Researcher: The target is a recombinase family protein from Bacteroidales: MKGAIYSRVSTEQQDYSKQTNELKDYAKRNGIEVVYVFEEKESGFNNNRPEFEKLRKLTKQDIDIILVWEISRISRRAIYLQQQVQEFTDKGICIYAKKDGFSYHK

The starting nanobody, numbered sequentially along its chain, is: EVQLVESGGGLVQAGESLRLSCAASGSLLDALPVGWYRQPPGKQREGVAAILGDDRPFYAESVKGRFAISKANAKNTVYLQMNSLRPEDTAVYYCKVLLDGVDYWGQGTQVTVSS

Here is the predicted structure of the unmutated complex.
Amino acid sequence: MKGAIYSRVSTEQQDYSKQTNELKDYAKRNGIEVVYVFEEKESGFNNNRPEFEKLRKLTKQDIDIILVWEISRISRRAIYLQQQVQEFTDKGICIYAKKDGFSYHK
Amino acid sequence: EVQLVESGGGLVQAGESLRLSCAASGSLLDALPVGWYRQPPGKQREGVAAILGDDRPFYAESVKGRFAISKANAKNTVYLQMNSLRPEDTAVYYCKVLLDGVDYWGQGTQVTVSS
């Protein structure tokens, strides 16, 4: 199973390395090969996020699962969050939100 | 800016059903991400079911096929239909709404499933 990590913090000094390290540990424990790591300092209300756009270009041939700390790392804007989660799950890509203890899948 | 009140919890026997309600006030639930979470005794809160603004719900594997989340926008209410209840479903159930990037939680309703 191939995975991508997406870690996002606000432009404030947040430490996305902790998110990334926690998600790498989860992936290791669960037999997930991390093939991409995207780290971004950007507001969850901002739709112009270069690292997130790289993640959006991935397909089911590239990855099976996206790992995030919580679902709001995808977006803090409700409409965009809905759209992005549907886009990934419609491609057959699962999203696991570790803090939420919840998987979004088709 | 939104207040959430859960109801419908109680004590039931294994195999029975319950329907939880989450009534919202202060804001319309229309198009907002909503979900149900539960905190079993001595454990961390975990996600149960979610609707992210359309009618396609998402479920935890442990409840898939037994629970159904729905949203009635005309009543500004989210429901969780819980069928074939098991003792391991015992928890305080919370609804959550994501509004303008902020999580709003209800106070919770206790569900206890006895064998």

Modeller: All structures and binding effects here are computed estimates, untested by experiment.

Researcher: Does the nanobody bind worse after p.Gly53Asp, in CDR2?

Modeller: Yes, it is predicted to bind far worse. Glycine only grazes target Gln82. Aspartate packs against it, but binder Leu52 loses Gln82, binder Pro33 loses target Ala78, and binder Arg56 loses its salt bridge to target Asp90. The added side chain may displace its neighbours.

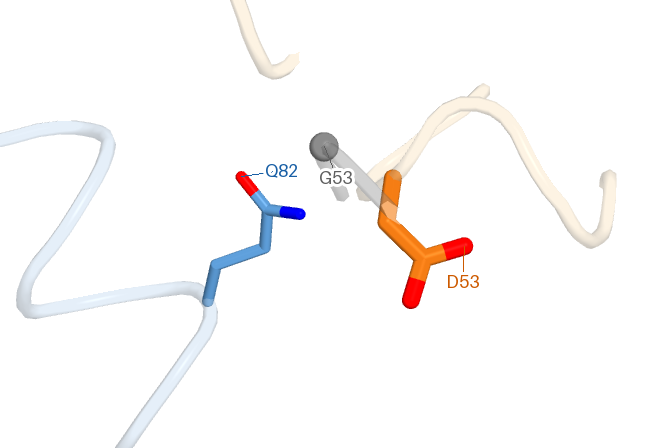
Mutation p.Gly53Asp beside target Gln82, with the old residue gray, the new one orange and target residues blue. Each close-up shows one of several predicted models, with close polar atoms joined by dashes; some don't hold up in repeat predictions, and the text doesn't count them.

Researcher: Which binds more strongly, p.Leu32Tyr + p.Phe58Leu, in CDR1 and CDR2, or the running best?

Modeller: The running best, by a large predicted margin. Binder Leu32 brushes target Ala78, while Phe58 rests against target Val85, Phe102, Tyr104 and His105. The variant has no reliable pose, and neither mutation can be blamed separately.

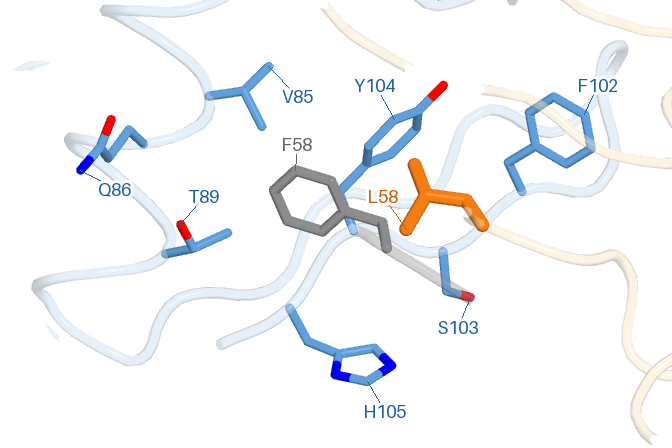
Mutation p.Phe58Leu with target Val85, Phe102, Tyr104 and His105.

Researcher: Is p.Phe58Ile enhancing, neutral or detrimental for affinity?

Modeller: Strongly detrimental in the prediction. Phenylalanine's packing gives way to an uncertain placement of the nanobody. Isoleucine is also hydrophobic, so this patch probably needs the ring's reach and flat face.

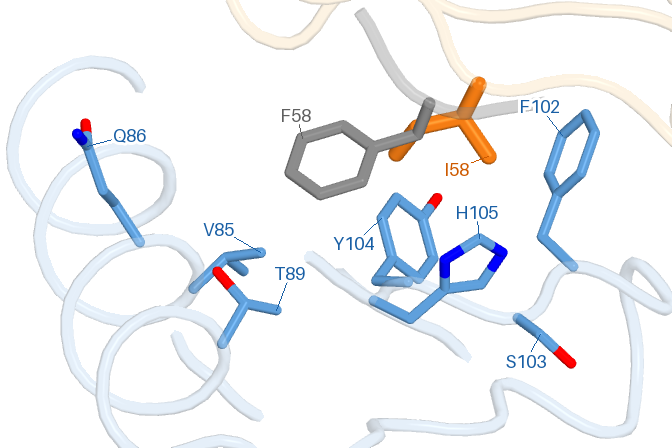
Mutation p.Phe58Ile with target Val85, Phe102, Tyr104 and His105.

Researcher: Is p.Gly53Ile likely to reinforce the interaction?

Modeller: No, it is expected to undermine it. Isoleucine packs against target Ile79 and Gln82, and its backbone hydrogen-bonds to Gln82. CDR1 contacts rearrange, and binder Leu52 loses target Val85 and Tyr104, apparently a poor exchange.

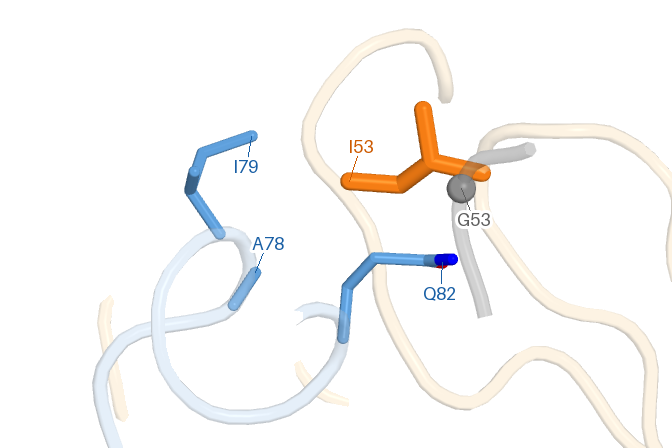
Mutation p.Gly53Ile with target Ala78, Ile79 and Gln82.

Researcher: Is binding worse after p.Asp100Gly, in the binder's CDR3?

Modeller: Yes, predicted binding is worse. Aspartate lightly contacts target Phe45 and Arg76, and glycine keeps only the touch on Phe45. Such faint contacts explain little, though losing a negative charge near arginine or loosening the loop could matter.

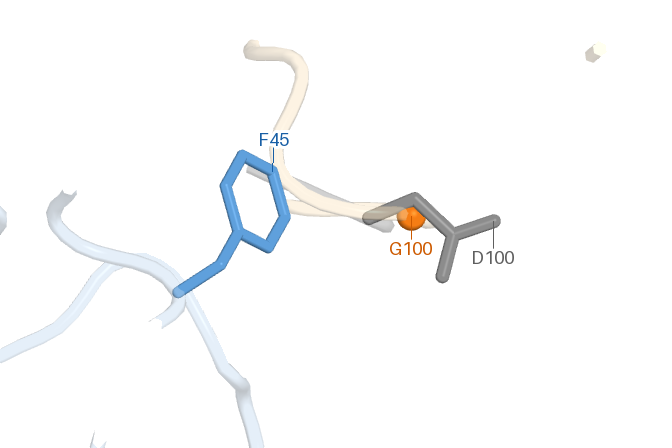
Binder mutation p.Asp100Gly beside target Phe45.

Researcher: How does p.Gly53Ser rank against the running best?

Modeller: The running best is predicted to bind more strongly. Serine, like glycine, hardly reaches target Gln82. Binder Pro33 shifts from target Ala78 to Ile71, Arg56 loses its salt bridge, and Phe58 loses target His105. Even a small side chain seems to unsettle the fit.

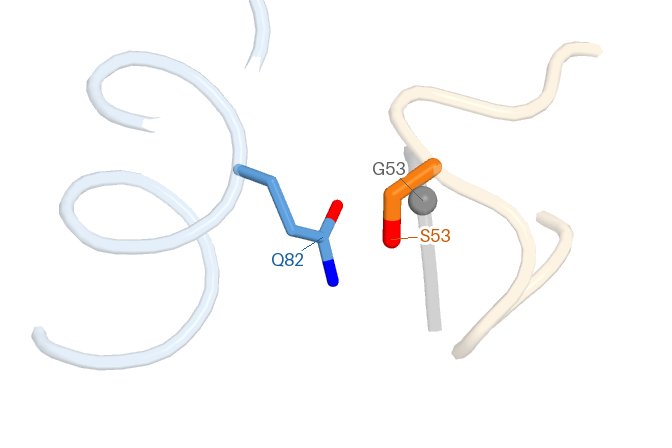
Mutation p.Gly53Ser beside target Gln82.

Researcher: How would you classify the effect of p.Phe58Arg?

Modeller: As severely detrimental to modelled affinity. No dependable pose emerges. A flexible, charged side chain presumably replaces the ring poorly against target Val85, Phe102 and Tyr104.

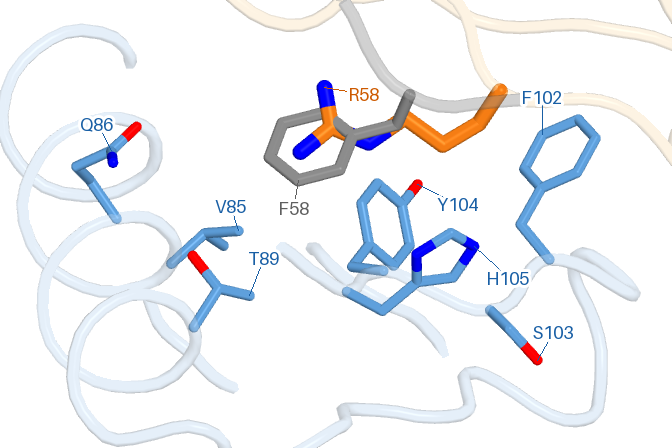
Mutation p.Phe58Arg with target Val85, Phe102, Tyr104 and His105.

Researcher: Is the interaction likely to be reinforced by p.Asp54Asn, in CDR2?

Modeller: No, it is predicted to weaken. Aspartate skims target Gln82, whereas neutral asparagine packs against it and hydrogen-bonds to target Gln86. Binder Arg56 also gains a bond to the backbone of target His105. However, binder Phe58 loses target Phe102 and His105, which may outweigh those polar gains.

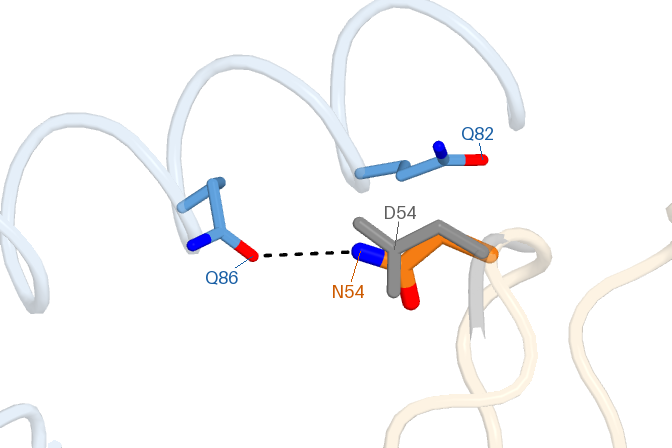
Mutation p.Asp54Asn with target Gln82 and Gln86.

Researcher: Does the nanobody bind worse after p.Phe58Tyr?

Modeller: No, it is predicted to bind better, and this variant becomes the running best. Tyrosine keeps target Val85, Phe102 and Tyr104 and trades His105 for Thr89, while binder Glu61 picks up His105. The hydroxyl plausibly extends the ring's reach while preserving aromatic packing.

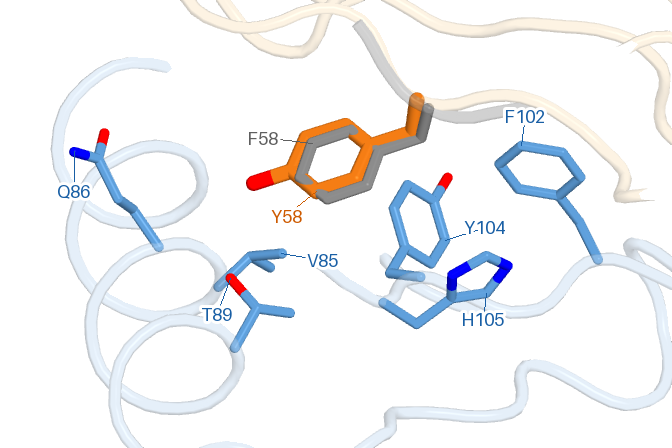
Mutation p.Phe58Tyr with target Val85, Thr89, Phe102, Tyr104 and His105.

Researcher: Which binds more strongly, p.Asp55Gly in CDR2 or the running best?

Modeller: The running best, according to the prediction. Aspartate lightly touches target Gln82 and Gln86, while glycine makes no lasting contact. Binder Leu52 loses target Tyr104, Glu61 loses target His105, and framework Gly47 loses a backbone hydrogen bond to target Gly101. Aspartate may help hold the loop's shape.

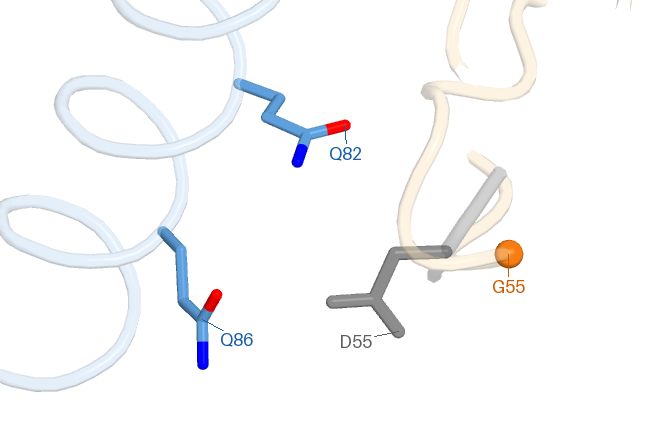
Mutation p.Asp55Gly with target Gln82 and Gln86.

Researcher: Is p.Pro33Gln, in CDR1, enhancing, neutral or detrimental?

Modeller: Enhancing for predicted affinity, so it is carried forward. Proline rests on target Ala78, whereas glutamine's longer, polar side chain hydrogen-bonds to target Tyr104. Binder Leu32 now settles against target Arg76, Arg77 and Ala78, perhaps because the backbone is freer. These gains appear to outweigh lost contacts at binder Gly47 and Glu61.

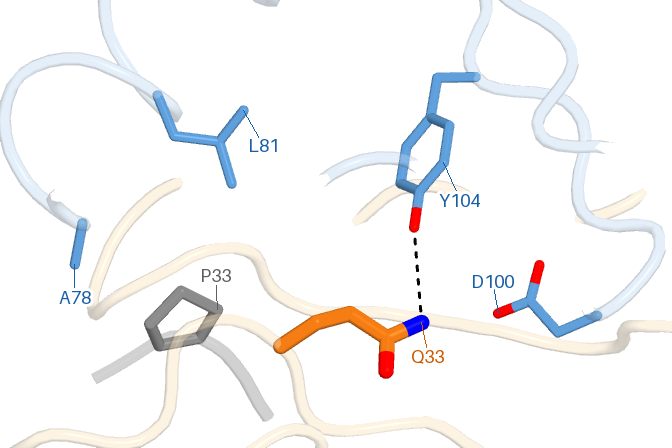
Mutation p.Pro33Gln with target Ala78, Leu81, Asp100 and Tyr104.

Researcher: Is p.Gly53Trp likely to reinforce the interaction?

Modeller: No, it is expected to undermine it severely. Glycine sits just within reach of target Ala78 and Gln82, and with tryptophan the nanobody cannot be placed reliably. There is probably no room for such a bulky ring.

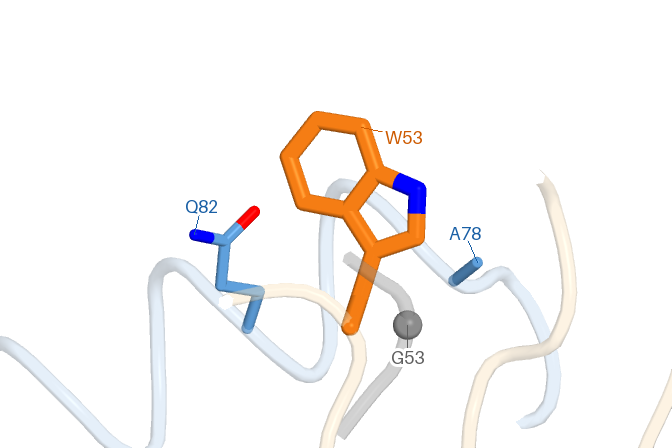
Mutation p.Gly53Trp with target Ala78 and Gln82.

Researcher: Is binding worse after p.Leu52Ile + p.Arg56Leu, both in CDR2?

Modeller: No, predicted binding improves, and both join the running best. Ile52 keeps leucine's contacts with target Ile71, Leu81, Gln82, Val85 and Tyr104. Position 56 gives up a hydrogen bond to target Thr89 and the Asp90 salt bridge to lie against target Gln82 and Gln86. Binder Asp55 and Tyr58 gain hydrogen bonds to Gln82 and Thr89, respectively. The loop may fit this helix better, but neither mutation can take the credit alone.

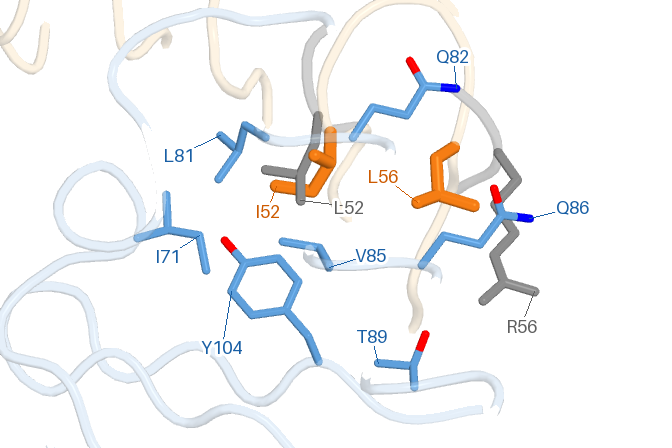
Mutations p.Leu52Ile + p.Arg56Leu with target Ile71, Leu81, Gln82, Val85, Gln86, Thr89 and Tyr104.

Researcher: How does p.Tyr58Asp rank against the running best?

Modeller: The running best is predicted to bind far more strongly. Aspartate still meets target Phe102, Tyr104 and His105 and bonds to the His105 backbone, but it loses target Val85 and Thr89. It seems too short to span strand and helix, and its charge probably suits this largely nonpolar patch poorly.

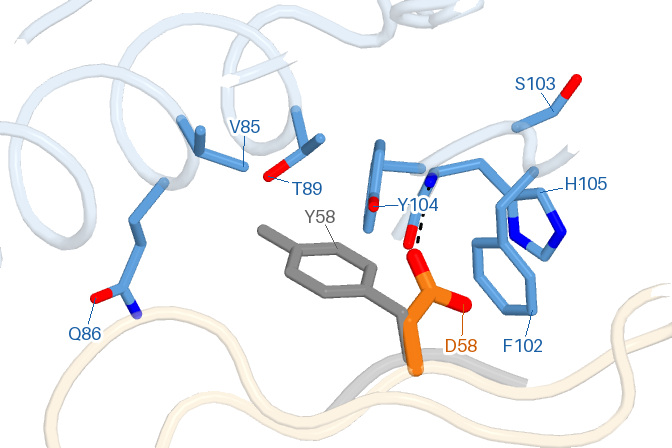
Mutation p.Tyr58Asp with target Val85, Thr89, Phe102, Tyr104 and His105.

Researcher: How would you classify p.Gly53Val?

Modeller: As detrimental to computed affinity. Valine turns a light touch on target Ala78 into packing, but binder Leu32 loses target Ser72 and Arg77, and Ile52 loses target Val85. Again, a local gain seems to cost the neighbours their fit.

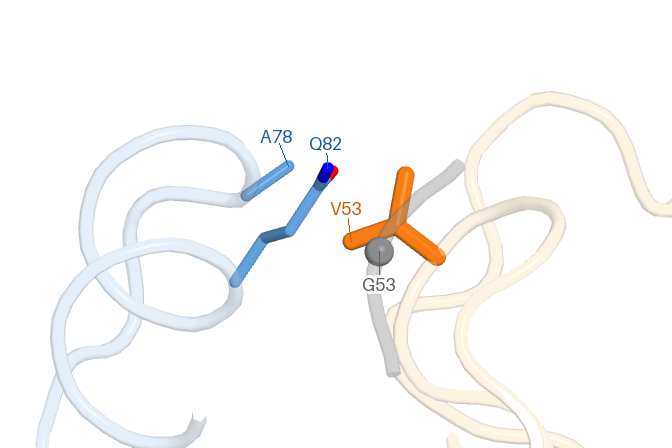
Mutation p.Gly53Val with target Ala78 and Gln82.

Researcher: Is the interaction likely to be reinforced by p.Leu56Phe + p.Tyr58Ser?

Modeller: No, it is predicted to weaken. Phe56 keeps target Gln86 and exchanges Gln82 for Val85. Ser58 retains target Phe102 and Tyr104 and bonds to the Ser103 backbone, but loses Val85, Thr89 and His105. Binder Asp54 and Asp55 also lose their hydrogen bonds to target Gln82. Removing the tyrosine ring is a plausible cause, although the two effects cannot be separated.

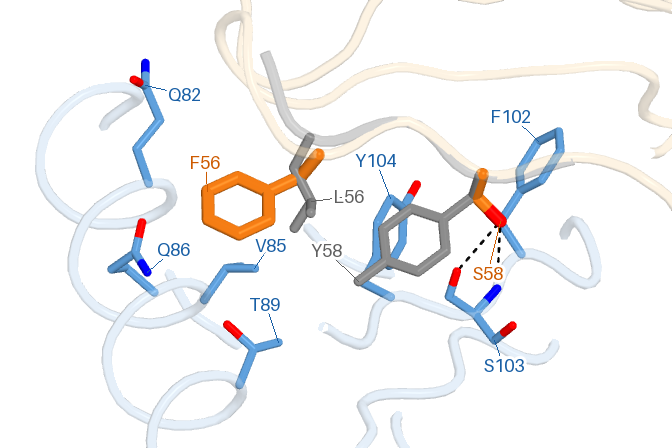
Mutations p.Leu56Phe + p.Tyr58Ser, with the old binder laid onto the new pose, beside target Gln82, Val85, Gln86, Thr89, Phe102, Ser103 and Tyr104.

Researcher: Which design is best overall?

Modeller: The one carrying p.Pro33Gln + p.Leu52Ile + p.Arg56Leu + p.Phe58Tyr. Its interface is confidently modelled, and it is predicted to bind far better than the starting nanobody. Its sequence is: EVQLVESGGGLVQAGESLRLSCAASGSLLDALQVGWYRQPPGKQREGVAAIIGDDLPYYAESVKGRFAISKANAKNTVYLQMNSLRPEDTAVYYCKVLLDGVDYWGQGTQVTVSS

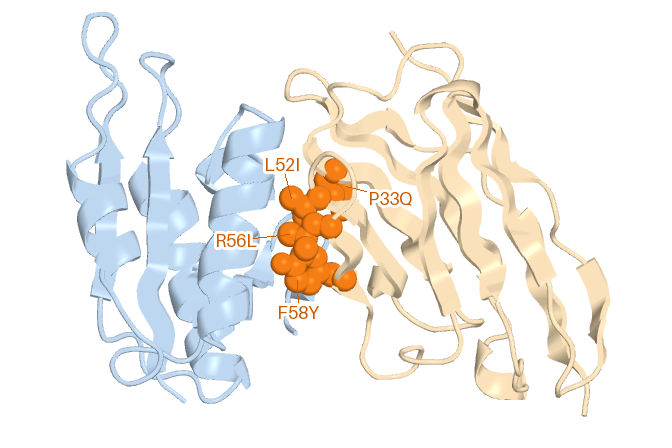
The whole final complex, with the target pale blue, the binder pale orange and side chains that differ from the start as orange spheres.

Researcher: What does this target want from a binder?

Modeller: The predictions favor an aromatic ring at binder position 58, preferably tyrosine, spanning target Val85 and Thr89 on the helix and Phe102 and Tyr104 on the strand. They favor aliphatic side chains at binder positions 52 and 56, with isoleucine and leucine supported as a pair. In CDR1, they favor Gln33 bonding to target Tyr104, with Leu32 lying against target Arg76, Arg77 and Ala78.

Around that core, binder Tyr37 and Lys96 engage target Asp100, binder Asp103 pairs with target Lys99, and binder Lys64 bonds to target His105, though no variant tests these positions.

The predictions also favor keeping binder Gly53, where every replacement tried fares worse, along with binder Asp54, Asp55 and Asp100. They disfavor aliphatic or charged residues at position 58, and new contacts at 53 or 54 that come at the expense of packing by positions 52 and 58.